Side-chain swaps in a minibinder against RuvB

The target is the Holliday junction branch migration complex subunit RuvB from Lactobacillaceae, possibly a single domain of it: MPPFTLIGATTRAGMLSQPLRDRFGIVEHMAYYNTDELATIILRSADVFGTSISEQGAYELARRSRGTPRIANRLLKRVRDFAIVNGASEITDETVDYALKLLKVDKMGLDQIDHKILHTMIDFYNGGPVGVNTIAANIGEEVETIESMYEPYLLQIGFIQRTPRGRQVAPLAYEHLHIPYPNKE

The starting binder has 65 residues: QRRREIDDAFDRMMDRFDAAELAVRRARRRRGGSAEDAAADEAELDRIYLRLFDEFYEEVERIRQ

In silico complex, binder last:
Amino acid sequence: MPPFTLIGATTRAGMLSQPLRDRFGIVEHMAYYNTDELATIILRSADVFGTSISEQGAYELARRSRGTPRIANRLLKRVRDFAIVNGASEITDETVDYALKLLKVDKMGLDQIDHKILHTMIDFYNGGPVGVNTIAANIGEEVETIESMYEPYLLQIGFIQRTPRGRQVAPLAYEHLHIPYPNKE
Amino acid sequence: QRRREIDDAFDRMMDRFDAAELAVRRARRRRGGSAEDAAADEAELDRIYLRLFDEFYEEVERIRQ
């Protein structure tokens, strides 16, 4: 029996997640969502919240949501709350950019812990290889938090790589941080 | 107001997800989890999120009737 036969799932799945469920399979979906998929989710969620968001605003928010619908929806509500406080009638890409800067979420969706991970690896371990236990100890986070909440996205976007000797910062991360890549020789 | 009810429903859904996430991660920590266990945990959390979001959406439809 297909998963989409759950009670009430047809209408609700069709309104929010049916296209994504069809593309990726509900039970087996472990991949991150791309920007178009997240923007679709954000536009539908904004309609549910009764919030006006421009298409550009939805895409800007999607780019910063780490490929994750739960983060996208959490950020959408927070950006809406900022927009209400600031008297904005519509969430635009400018609104999103301003609000997420205040929330310390950069243009790729990296937060302060993501930055600590990358800078620790670069500044103290020459970009790696370095073990996750060592990274965790240096930034004062639990290994599980890094491995489950931060590392998977950093791997997915190509900012870090796993090697037999540990984690290593990739050139894309150096570019994002505006740090010269130390060598290719 | 209906907007307030929808916001409250969303907050309840996210609280339920946060509680589930904590429970899943505590269970992994007690078992001394591996990298493979972490990936399985993330897949389970995605399934939980999708189920909770479906329930939230159902509640919103009831609020808007």

The binder's two helices lie across a mostly helical site, with greasy target residues such as Val48 and Phe49, basic ones such as Arg70 and Lys77, and a loop bearing Met30 and Ala31. All structures here, and all gains, losses and ties, are computed rather than measured. Each round makes swaps in the best binder so far, called the reference.

Problem 1. Binder Tyr49 rests against target Pro69 and Arg70 and hydrogen-bonds to Asn73, while binder Asp54 has no stable contact. What is the expected affinity change for Tyr49→Met/Asp54→His?

Solution. A predicted decrease, so the reference stays. The variant cannot be placed reliably on the target. Methionine lacks tyrosine's ring and hydroxyl, which may matter, but either swap could be responsible.

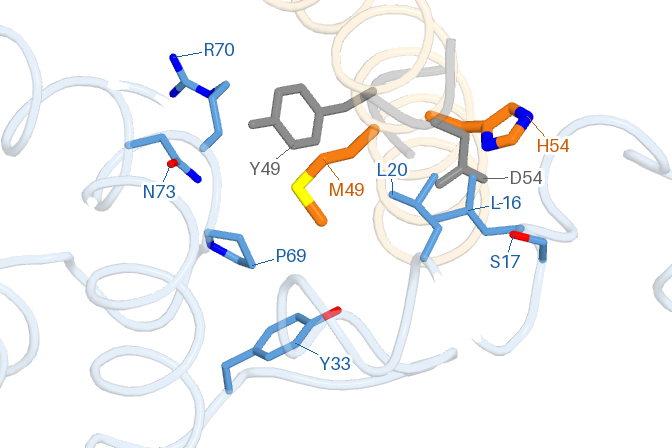
Tyr49→Met/Asp54→His near target Pro69, Arg70 and Asn73, with old side chains gray, new ones orange and target residues blue. In every panel, a dashed line is a polar contact in that particular model; only those that persist from model to model count as bonds in the text.

Problem 2. Binder Arg28, in the first helix, just grazes target Glu147. Should we expect Arg28→Leu to boost binding?

Solution. No, expect a decline, and the reference stands. The variant's placement is uncertain. A positive charge may suit this acidic patch, though so faint a contact explains little.

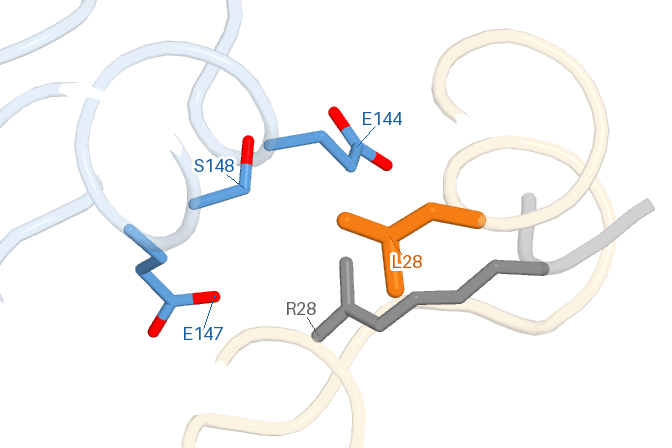
Arg28→Leu beside target Glu144, Glu147 and Ser148.

Problem 3. Binder Arg25 lies against target Ser148 and Met149. Would Arg25→Trp change how the binder holds the target?

Solution. Yes, it is predicted to bind more weakly and is dropped. No dependable pose emerges; perhaps the rigid indole fits poorly where a flexible chain lay.

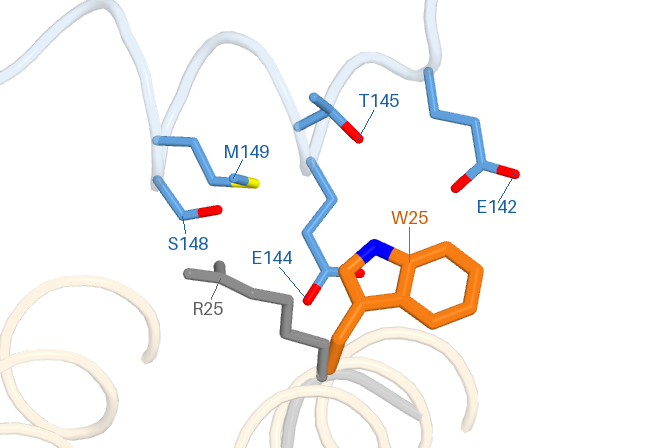
Arg25→Trp, laid onto the earlier design's pose, near target Glu144, Ser148 and Met149.

Problem 4. Binder Ala35, early in the second helix, brushes target Arg162. Determine whether binding rises after Ala35→Gly.

Solution. No, predicted binding stays flat, and the reference is unchanged. The pose shifts and glycine makes no lasting contact, suggesting the methyl group contributes little.

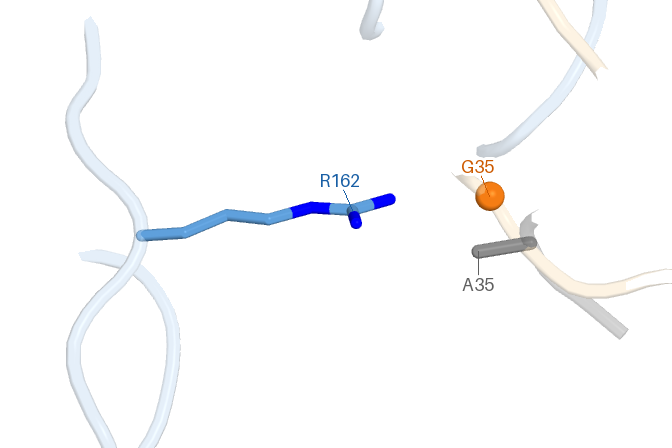
Ala35→Gly near target Arg162.

Problem 5. Binder Asp46, in the second helix, forms a salt bridge with target Arg70. Should Asp46→Asn be considered a downgrade?

Solution. No, it is a predicted upgrade and becomes the reference. In a shifted pose, Asn46 hydrogen-bonds to the backbone of target Met30 and Ala31 and leans on Tyr33. An amide can donate hydrogen bonds as well as accept them, which probably suits this loop enough to outweigh the lost salt bridge.

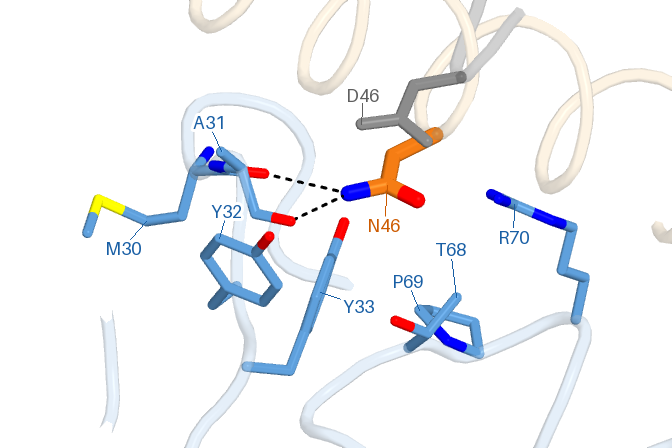
Asp46→Asn among target Met30, Ala31, Tyr33 and Arg70.

Problem 6. Binder Ala39 skims target Ala31, and binder Phe53 sits against target Ser45. Is Ala39→Glu/Phe53→Leu a tighter or a looser binder?

Solution. Much tighter, by prediction, and both swaps enter the reference. Glu39 still only skims Ala31, while Leu53 lightly meets target Ile41, Ser45 and Asn73. The pose shifts: binder Tyr57 gains packing and a hydrogen bond with Ser45, while binder Met14 and Asp18 lose target Arg74. The smaller leucine may let the helix settle, but neither swap is tested alone.

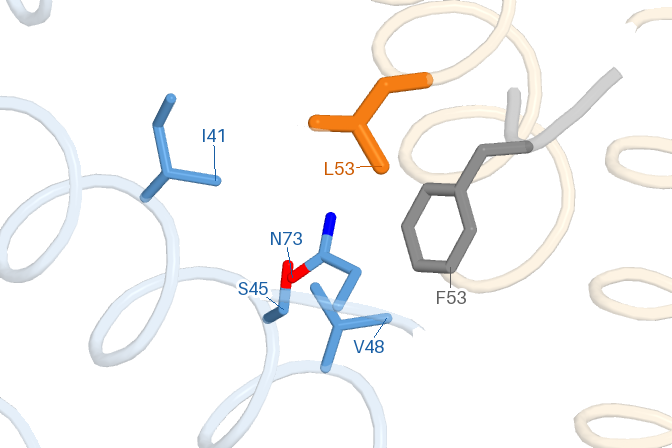
Phe53→Leu near target Ile41, Ser45, Val48 and Asn73.

Problem 7. Binder Tyr49 still lies against target Pro69 and Arg70 and hydrogen-bonds to Asn73. What affinity change is expected for Tyr49→Asp?

Solution. A predicted decrease, so tyrosine stays. Asp49 keeps both packing partners and adds a salt bridge and a backbone hydrogen bond with Arg70, but loses Asn73. The shifted pose also costs binder Asn46 its bond to target Met30. As round 1 hints, the ring's breadth and reach may be hard to replace.

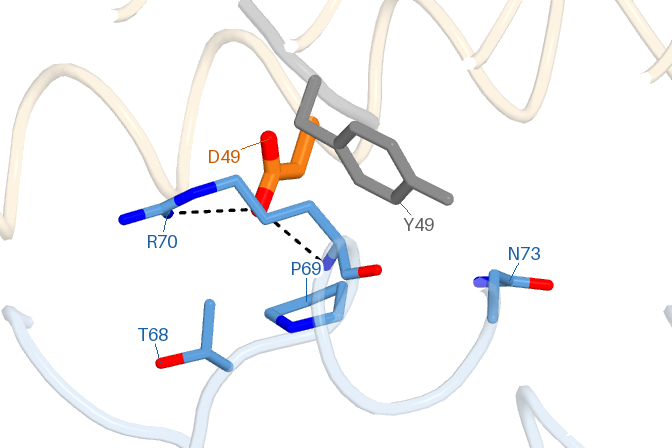
Tyr49→Asp beside target Pro69, Arg70 and Asn73.

Problem 8. Binder Tyr57 nestles among target Leu20, Arg44, Ser45 and Val48, hydrogen-bonding to Ser45. Should we expect a boost from Tyr57→Leu?

Solution. No, expect a steep decline; the reference holds. Leu57 reaches only target Phe24 and Val48, and new salt bridges from the first helix do not compensate. This pocket seems to need a large ring with a polar tip.

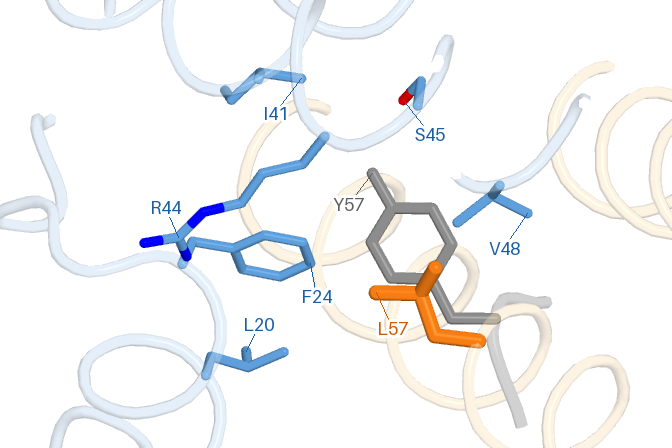
Tyr57→Leu among target Leu20, Phe24, Arg44, Ser45 and Val48.

Problem 9. Binder Ile48, in the second helix, has no persistent target contact. Would Ile48→Val bind any differently?

Solution. No, the prediction is essentially the same, and the swap is not kept. Valine makes no stable contact either, so the missing carbon probably goes unnoticed.

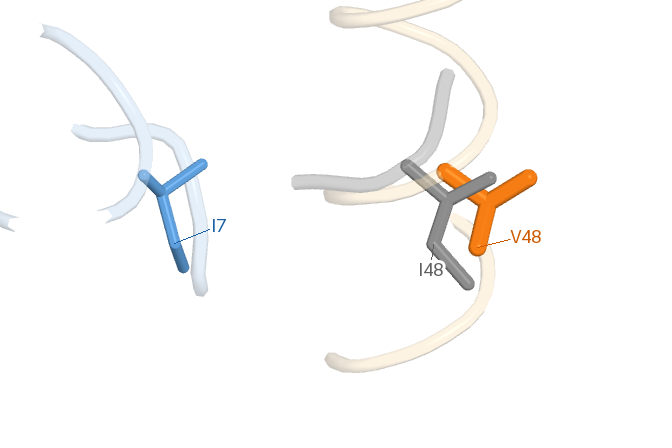
Ile48→Val with target Ile7.

Problem 10. Binder Glu42, which began in a salt bridge with target Arg70, now rests against target Ala31. Determine whether binding rises after Glu42→Gln.

Solution. Yes, predicted binding rises, making this the reference. The pose shifts, but Gln42 has the same partner, so its contacts do not explain the gain. Possibly a neutral amide is easier to shield from water than an unpaired charge.

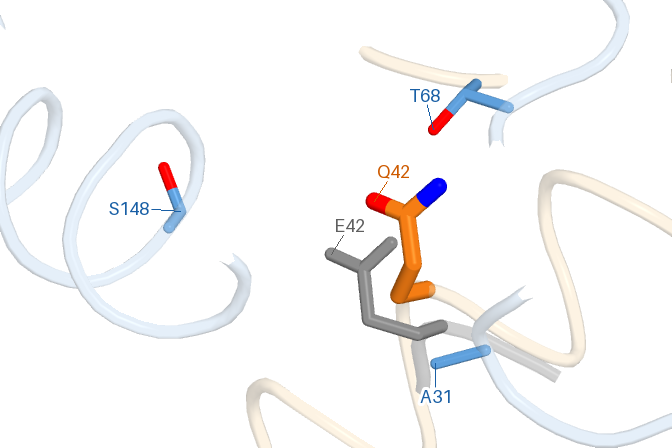
Glu42→Gln near target Ala31, Thr68 and Ser148.

Problem 11. Binder Gln1, at the loose end of the chain, holds nothing on the target. Is Gln1→Asn a downgrade?

Solution. No, it is a lateral move in the prediction and is not adopted. The shorter amide is just as uninvolved.

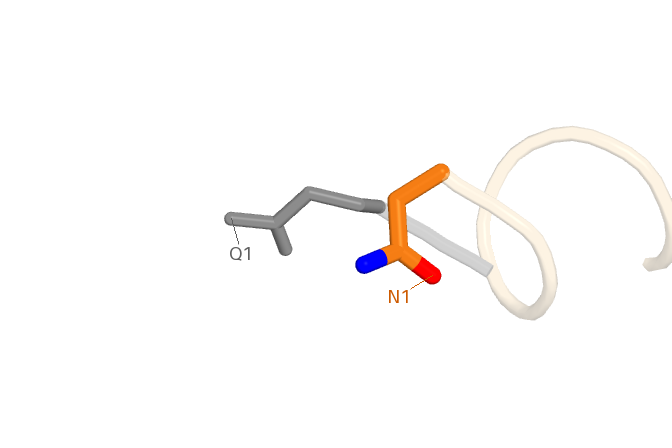
Gln1→Asn, with no target residue close enough to draw.

Problem 12. Binder Phe56, in the second helix, presses against target Val48. Is Phe56→Leu tighter or looser?

Solution. Far looser, as modelled, so phenylalanine remains. Leu56 has no stable target contact. It is still hydrophobic, but apparently too short to cover Val48.

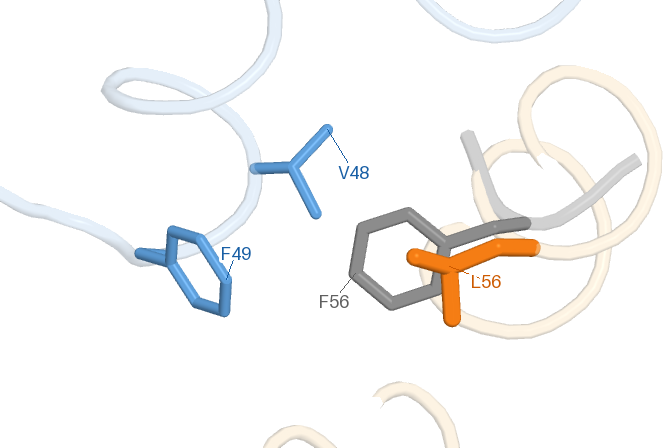
Phe56→Leu beside target Val48 and Phe49.

Problem 13. Binder Leu22, in the first helix, makes no regular contact with the target. What affinity change is expected for Leu22→Glu?

Solution. None to speak of is predicted, and the reference stays. Glu22 also stays clear of the target, which likely explains why the charge is tolerated.

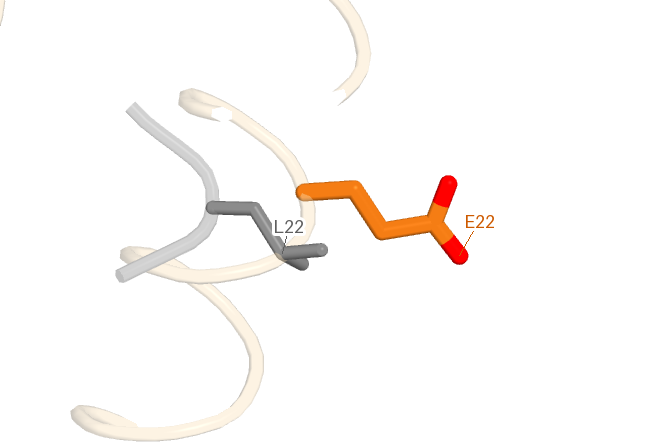
Leu22→Glu, with no target residue near enough to show.

Problem 14. Binder Asn46 hydrogen-bonds to the backbone of target Ala31 and touches Tyr33, and binder Asp54 now forms a salt bridge with target Arg23. Should we expect Asn46→Gln/Asp54→Ala to boost binding?

Solution. No, expect a large decline, and both swaps are discarded. The binder takes a different pose, with Gln46 only brushing target Tyr33, Glu37 and Ile41, and Ala54 holding nothing. The longer amide may overshoot the loop, and alanine cannot pair with arginine, but their shares of the loss are unknown.

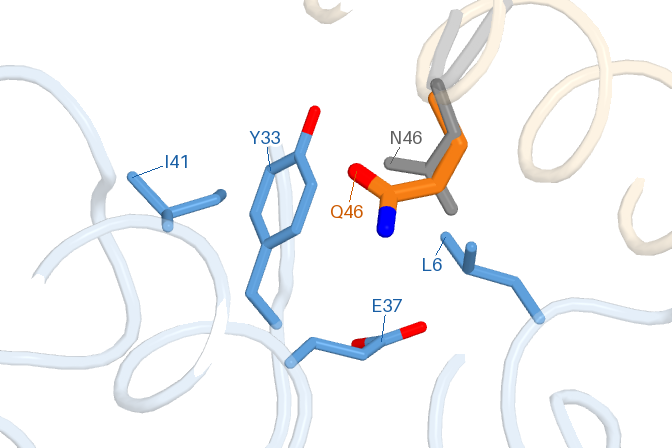
Asn46→Gln, with the old binder laid onto the new pose, near target Tyr33, Glu37 and Ile41.

Problem 15. Binder Arg25 now only grazes target Glu144, Ser148 and Met149, and binder Ala38 grazes target Glu147 and Pro152. Would Arg25→Glu/Ala38→Val bind any differently?

Solution. No, predicted binding is essentially unchanged, so the reference remains. Glu25 brings its negative charge close to Glu144, while Val38 settles against Ser148. Repulsion and packing may cancel, or both may be minor.

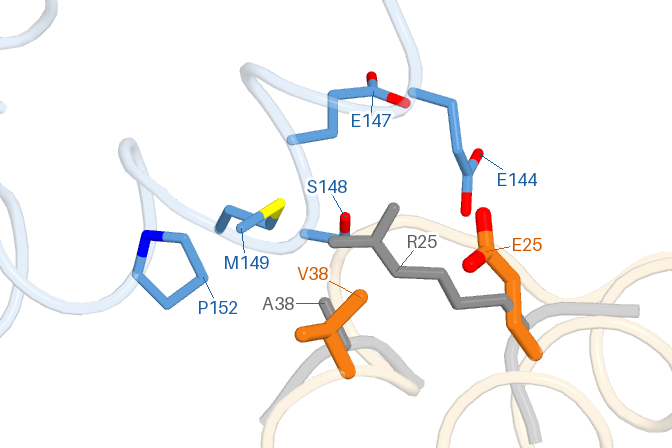
Arg25→Glu/Ala38→Val near target Glu144, Glu147, Ser148, Met149 and Pro152.

Problem 16. Binder Arg3 brushes target Arg80 and Ile84. Binder Tyr57 contacts target Phe24, Arg44, Ser45 and Val48, hydrogen-bonding to Ser45. Determine whether binding rises after Arg3→Trp/Tyr57→Val.

Solution. No, predicted binding falls sharply, and the reference stands. In a shifted pose, Trp3 just skims Arg80 and Val57 keeps only Val48. Round 8 makes the lost tyrosine the likelier cause, though the tryptophan may contribute.

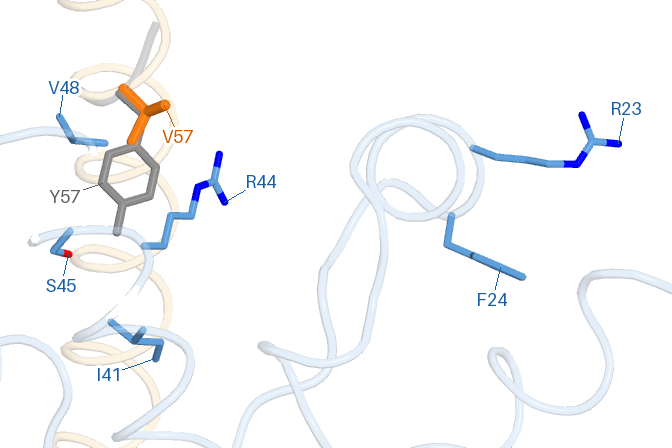
Tyr57→Val among target Phe24, Arg44, Ser45 and Val48.

The best design is the reference from round 10, carrying Ala39→Glu/Glu42→Gln/Asp46→Asn/Phe53→Leu. It is predicted to bind far better than the start, with a confidently modelled interface: QRRREIDDAFDRMMDRFDAAELAVRRARRRRGGSAEDAEADQAELNRIYLRLLDEFYEEVERIRQ

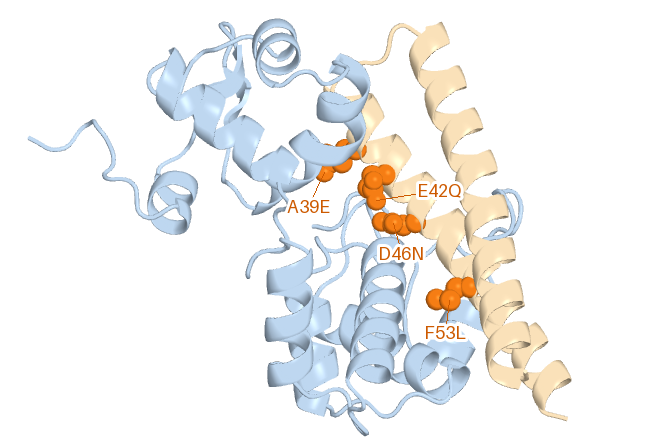
The final complex, with the target pale blue, the binder pale orange and side chains that differ from the start as orange spheres.

The predictions favor three aromatic residues on the binder's second helix: Tyr57 to fill the pocket around target Ser45 and hydrogen-bond there, Phe56 to cover target Val48, and Tyr49 to span target Pro69, Arg70 and Asn73. Facing the target's Ala31 loop, they favor neutral amides, Gln42 and Asn46, over acids. Binder Leu53 and Glu39 are favored as a pair.

Other modelled contacts support these, though none is tested alone. Binder Phe10, Met14, Phe17 and Leu50 supply hydrophobic packing, and binder Arg64 hydrogen-bonds to the backbone of target Asp47 and Val48. Salt bridges join binder Asp54 and Glu58 to target Arg23, binder Asp7 to target Arg80, and binder Arg29 to target Glu144.

Binder positions 1, 22, 35 and 48 tolerate the swaps tried. The predictions discourage shrinking the three aromatics, even to gain a salt bridge, placing tryptophan at 25 or leucine at 28 beside the target's acidic patch, and lengthening Asn46 while removing the charge at 54.